User: What surface does this minibinder cover? The target is a carrier domain-containing protein from Streptomyces.

Target: MNTPEPAPSDTELRSWLRARVAHYAQLDAAAIDTTATLTTYGLDSVYALILCGDIEDHLGLALEPTVAWDHPTIDALAGHLEETLAQTSPSGESR

Starting binder: SIRDELERLRRARERVERWIEDYEERIIEIIESGGSDEEARRRLESLKRNYYFLLATLEVIEVRIRIAEEELN

Folding the sequences together gives this model.
């Protein structure tokens, strides 16, 4: 079916995350501040997990399910995802 | 749409159920190691926090699925 796309650039990743958050919150992407917490836009734990799954599908990564909770702004989440992609070891098996 | 949301919720439920199983296995592994040092305790606490988060969120997902199904029927 869908193959994972290559890792996006930093700007593309933030733009993609803004678009996903805007979609869930039913807002324009321009209204999403990447420094604001996701809960500012009314996203709860359910949508944090949905976002995590969408990221895994988009990037081909395995992530901890709390990733959007532990990194609760788009900026923080994007930074974490960039580090994960740079390690080339996407499994969450590290202790 | 409600159909789009229901599909997202069902996929989320499946993914959360797999996460719950993974966390249960990881928690059991630490308990079976028998370690009582601070590293083992901190790792166990982190796993348990995530596990409880997953359990609580699964219950919310199931309620939302039921609500969405009722609106479609």
């Amino acid at each position: 079916m869908n193959t994972p796309e290559p890792a996006p650039s930093d700007t593309e990743l933030r733009s993609w995350l803004r678009a996903r958050v805007a979609h869930y919150a039913q807002l324009d992407a321009a209204a999403i501040d990447t420094t604001a917490t996701l809960t500012t836009y009314g996203l709860d734990s359910v949508y944090a997990l949905i976002l995590c799954g969408d990221i895994e599908d988009h990037l081909g990564l395995a992530l901890e399910p709390t990733v959007a909770w532990d990194h609760p702004t788009i900026d923080a989440l994007a930074g974490h995802l960039e580090e994960t992609l740079a390690q080339t070891s996407p499994s969450g098996e590290s202790r | 749409s409600i159909r789009d949301e229901l599909e997202r919720l069902r996929r989320a439920r499946e993914r959360v159920e797999r996460w719950i199983e993974d966390y249960e296995e990881r928690i059991i592994e630490i308990i079976e190691s028998g370690g009582s040092d601070e590293e083992a305790r901190r790792r166990l606490e982190s796993l348990k926090r995530n596990y409880y988060f997953l359990l609580a969120t699964l219950e919310v997902i199931e309620v939302r699925i039921r609500i969405a199904e009722e609106e479609l029927n």

Model: The binder's two helices lie across a helical stretch of the target bearing Val46, Leu49 and Ile50, and a neighboring loop containing Pro65 and Thr66. Acidic residues border this patch. All structures and binding outcomes here are computed predictions, and none has been measured.

User: Each round is compared with the incumbent, the best design so far. What does R8L do in the binder's first helix?

Model: It is expected to help, and it is kept. Both arginine and leucine rest against the target's Ile50, but leucine probably suits that hydrophobic neighbor better because it brings no charge.

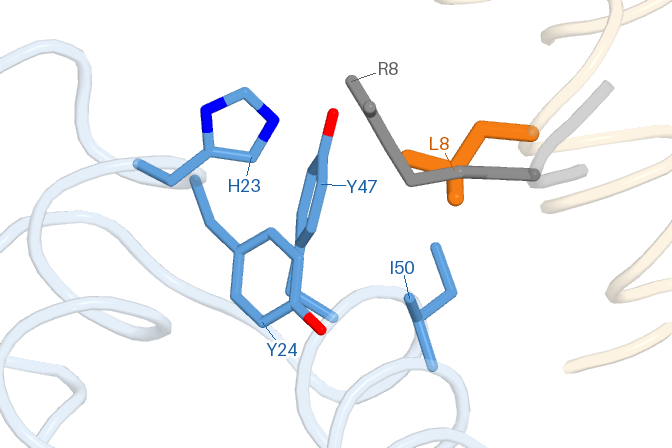
R8L near the target's Tyr24, Tyr47 and Ile50, with the old side chain gray, the new one orange and target residues blue. In every panel, a dashed line is a polar contact in that particular model; some don't hold up in repeat predictions, and the text doesn't count them.

User: And L9F, next door?

Model: This is expected to help too, and joins the incumbent. Leucine only grazes the target's Val46, while phenylalanine settles against Val46 and Tyr47. The added nonpolar contact seems to outweigh a lost hydrogen bond between binder Tyr23 and target Glu64.

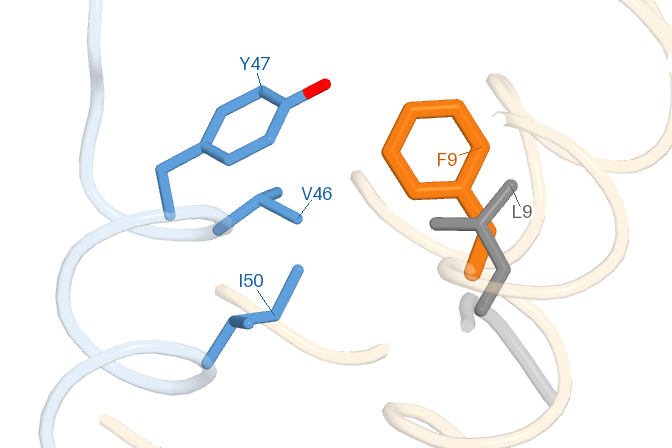
L9F beside the target's Val46, Tyr47 and Ile50.

User: What about T57F in the second helix?

Model: Expect it to hurt badly. Threonine fits against the target's Ser45, Val46 and Leu49 and hydrogen-bonds to Ser45. Phenylalanine reaches Trp69 as well but cannot make that bond. Distant contacts also loosen, including binder Leu8 with target Ile50, suggesting that the ring's bulk shifts the binder.

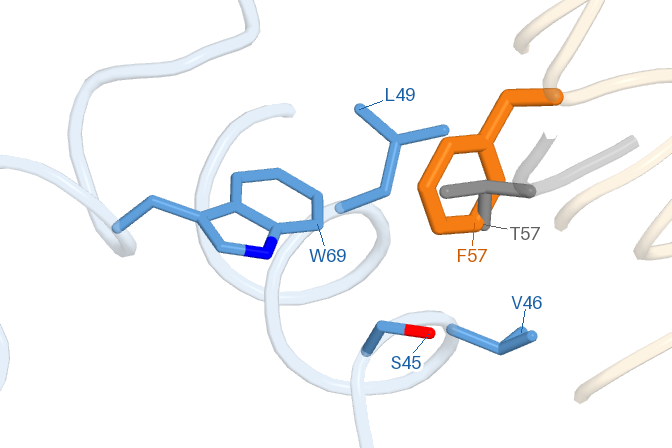
T57F among the target's Ser45, Val46, Leu49 and Trp69.

User: How do L8H, A12I and R49E fare together?

Model: They are expected to hurt. Binder His8 only brushes the target's His23 and Ile50, where leucine lay against Tyr47 and Ile50. Binder Ile12 adds target Leu49 to alanine's contact with Ile50, while binder Glu49 loses arginine's salt bridge to target Asp70. This round cannot separate their effects.

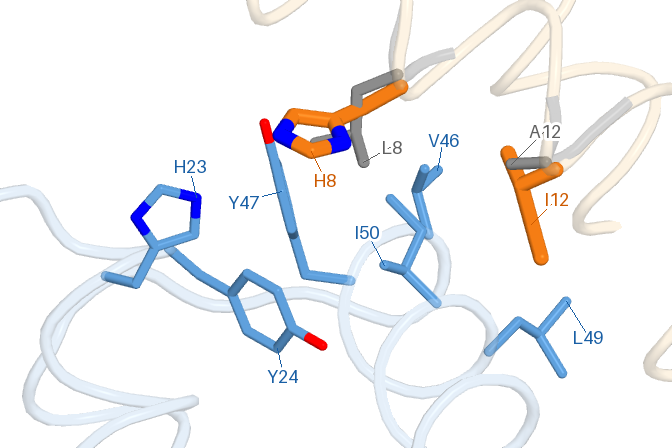
L8H and A12I near the target's His23, Tyr47, Leu49 and Ile50.

User: What happens with L54F?

Model: It is expected to hurt a great deal. Either side chain touches the target's Leu49 and Pro65, but with phenylalanine the binder's Arg49 and Asn50 lose contacts with target Asp70, Pro65 and the Thr66 backbone. The space may be too tight for a ring.

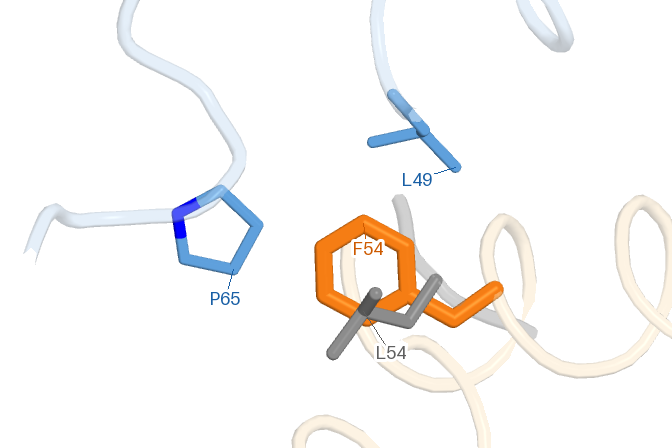
L54F beside the target's Leu49 and Pro65.

User: Suppose E5K, V60D and I61V come together?

Model: The set is expected to hurt. Binder position 5 only skims the target's Gln26 and Tyr47 either way, and positions 60 and 61 still touch Val46. A charge and a smaller side chain plausibly cover that valine less well, though no substitution is isolated.

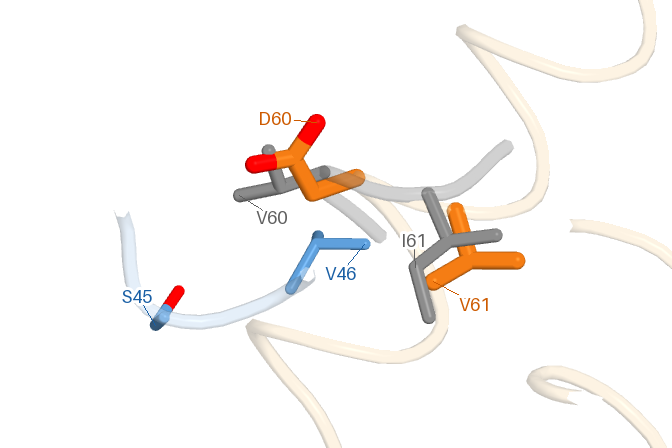
V60D and I61V by the target's Ser45 and Val46.

User: What does N50D do?

Model: It is expected to hurt severely. Asparagine touches the target's Pro65 and hydrogen-bonds to both the backbone and side chain of Thr66. Aspartate touches Thr66 without those bonds, and its negative charge may be unwelcome near the target's Glu64 and Asp70.

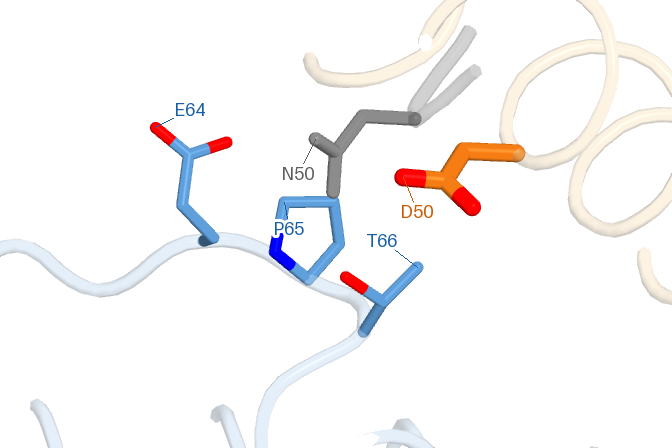
N50D facing the target's Glu64, Pro65 and Thr66.

User: And R49T?

Model: That is expected to hurt. Short, neutral threonine cannot replace arginine's salt bridge to target Asp70 and makes no lasting contact. The binder's Asn50 and Phe53 also slip off target Pro65, so arginine may help steady this region.

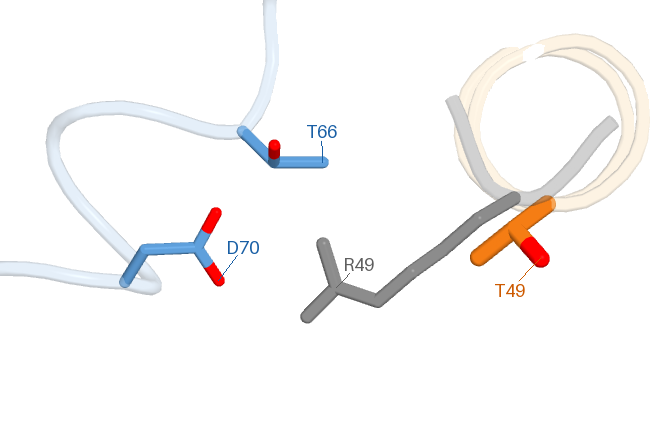
R49T near the target's Thr66 and Asp70.

User: How about R15H, N50Y and F53Y?

Model: Together they are expected to hurt. Binder His15 trades salt bridges with the target's Glu56 and Asp57 for hydrogen bonds. Binder Tyr50 touches Thr66 without asparagine's bonds. Binder Tyr53 hydrogen-bonds to Trp69 and the Ser45 backbone but gives up phenylalanine's contact with Pro65 and Thr66. Any of these could contribute.

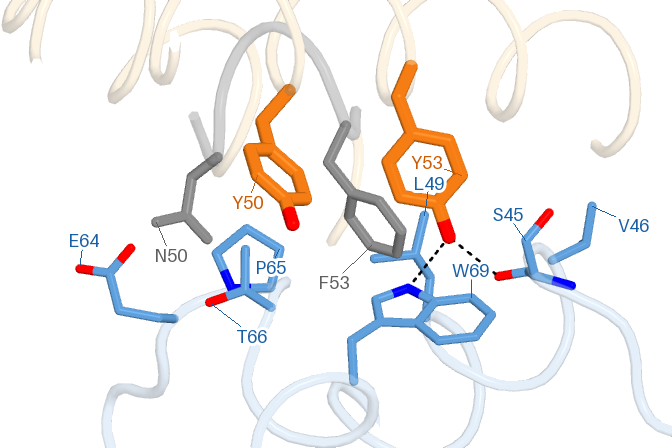
F53Y and N50Y near the target's Ser45, Leu49, Pro65, Thr66 and Trp69.

User: What about R15H alone?

Model: By itself it is expected to hurt. Histidine stays against the target's Gly53 and hydrogen-bonds to its backbone, Glu56 and Asp57. Being mostly neutral, it probably complements that acidic pair less well than arginine, even though the binder's Arg11 and Arg18 gain salt bridges.

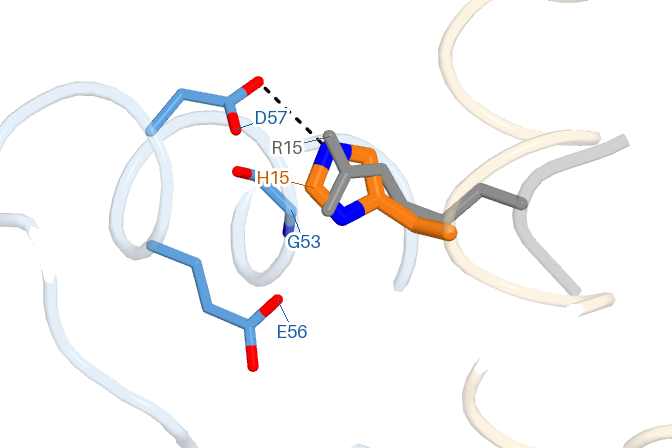
R15H beside the target's Gly53, Glu56 and Asp57.

User: What follows from Y23R, L54D and V60Y?

Model: They are expected to hurt greatly, and the binder cannot be placed reliably on the target. The original residues all touch target Pro65, Leu49 or Val46. Burying aspartate where binder Leu54 sat is a plausible cause, but there are no dependable new contacts to check.

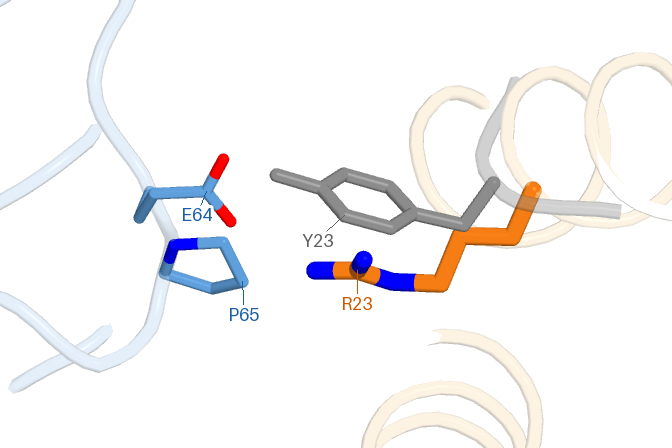
Y23R near the target's Glu64 and Pro65.

User: And R49E on its own?

Model: It is expected to hurt. As with threonine, the salt bridge to target Asp70 disappears and the binder's Asn50 and Phe53 leave target Pro65. Losing the bridge could explain both results without invoking charge repulsion.

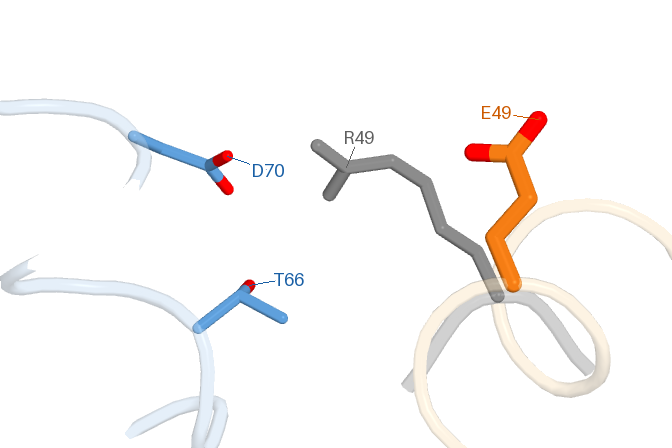
R49E near the target's Thr66 and Asp70.

User: What do I2L, A12I and N50T give?

Model: This trio is expected to help and becomes the incumbent. Binder position 2 stays off the target, while Ile12 reaches target Leu49 as well as Ile50. Binder Thr50 touches Thr66 without asparagine's hydrogen bonds, and the binder's Tyr23 and Arg26 now engage target Glu64.

Better hydrophobic filling may contribute, but no substitution earns the credit alone. The design advances despite losing the bonds to target Thr66 and Ser45 and the bridge to Asp70, so none appears indispensable.

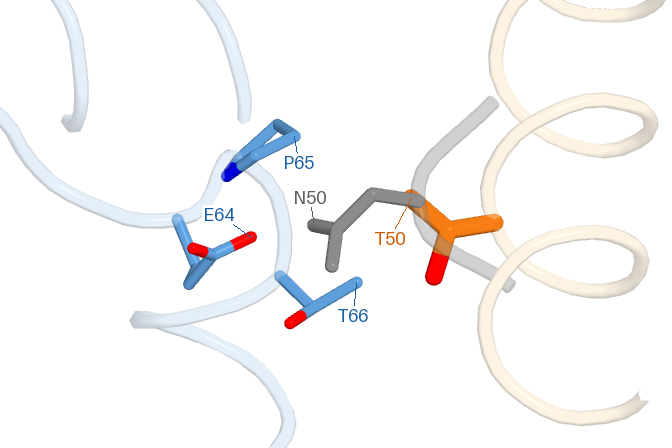
N50T facing the target's Glu64, Pro65 and Thr66.

User: What about Y23H, S36G and E39A?

Model: Little change is expected, so the incumbent stays. Binder His23 keeps tyrosine's contact with target Pro65 but drops the hydrogen bond to Glu64, suggesting that this bond matters little. Binder positions 36 and 39 have no persistent contact before or after.

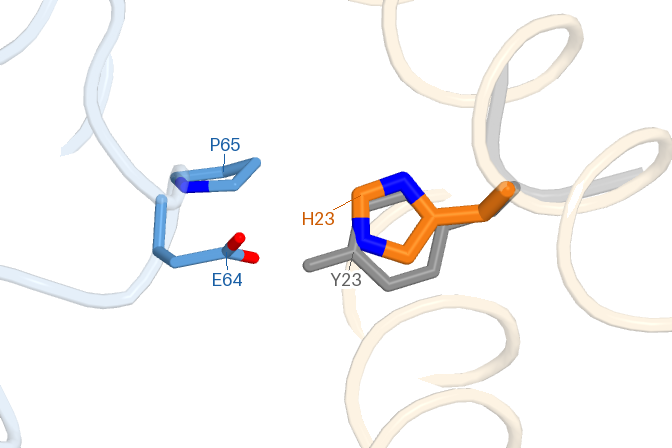
Y23H beside the target's Glu64 and Pro65.

User: And Y23L, R26L and L54F?

Model: These are expected to hurt heavily. The binder's Leu23 and Leu26 no longer reach the target, giving up contacts with Pro65 and Glu64. Binder Phe54 still touches target Leu49 and Pro65, but binder Phe53 leaves Leu49. L54F was already very unfavorable alone, making it a likely contributor.

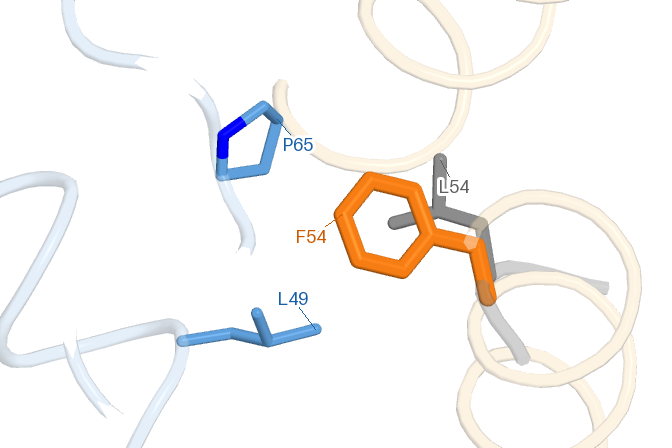
L54F against the target's Leu49 and Pro65.

User: How do F53Y, T57F and R64G fare?

Model: The combination is expected to hurt. Binder Tyr53 retains target Trp69 but loses Ser45 and Leu49, and binder Phe57 exchanges Val46 for Trp69. Binder Gly64 forfeits arginine's salt bridge to target Asp44 and its contact with Val46. Crowding and lost coverage may both play a part.

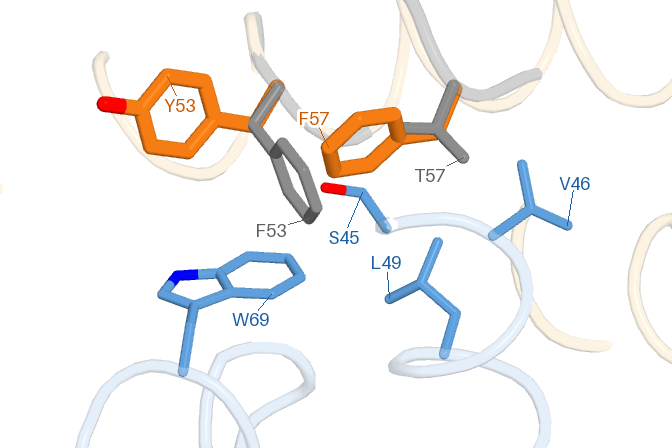
T57F and F53Y among the target's Ser45, Val46, Leu49 and Trp69.

User: What about I12L, W19L and Y23N?

Model: Expect them to hurt considerably. Binder Leu12 keeps target Ile50 but loses Leu49. Binder Leu19 keeps only Pro65, where tryptophan also spanned Leu49 and Cys52, and binder Asn23 leaves Glu64 and Pro65. Binder Leu8 loses its contacts too, so the first helix seems to loosen, though the substitutions' shares are unknown.

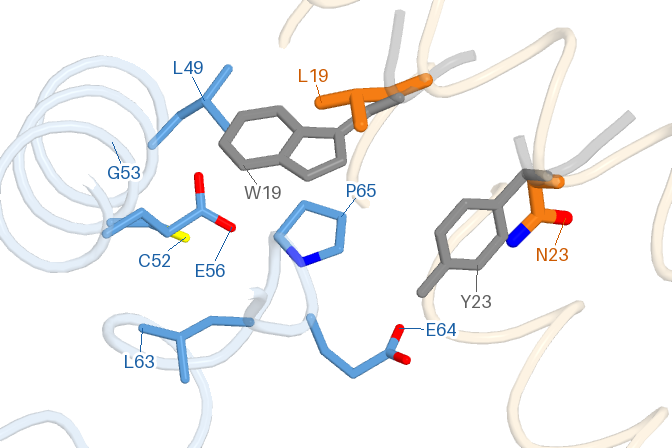
W19L and Y23N near the target's Leu49, Cys52, Glu64 and Pro65.

User: Which design is best overall, and what does this target want?

Model: The best carries R8L, L9F, I2L, A12I and N50T. It is predicted to bind far better than the start, with a confidently modelled interface.

Final binder: SLRDELELFRRIRERVERWIEDYEERIIEIIESGGSDEEARRRLESLKRTYYFLLATLEVIEVRIRIAEEELN

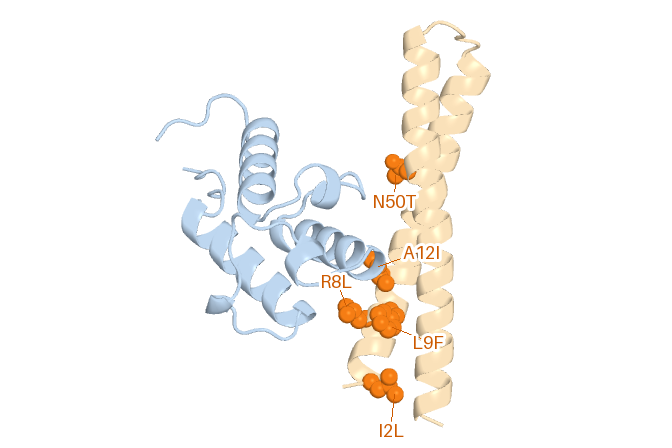
The final complex, with the target pale blue, the binder pale orange and side chains that differ from the start as orange spheres.

The predictions favor nonpolar cover for the target's Val46, Tyr47, Leu49 and Ile50, supplied on the first helix by Leu8, Phe9 and, less certainly, Ile12. Binder Trp19 and a ring at position 23 cover target Pro65, though these were only changed in groups.

On the second helix, they favor keeping Leu54 and the small Thr57 against target Leu49, where phenylalanine is costly at either position. Grouped substitutions also support keeping Phe53 beside target Trp69, and Val60 and Ile61 over target Val46.

At the acidic rim, they favor arginine at binder position 15, facing target Glu56 and Asp57, and at position 49, although its bridge to Asp70 is absent from the final model. The binder's Arg26 and Arg64 pair with target Glu64 and Asp44. Binder position 50 accepts neutral asparagine or threonine. The predictions disfavor aspartate there and, more tentatively, at binder positions 54 and 60 over the hydrophobic patch.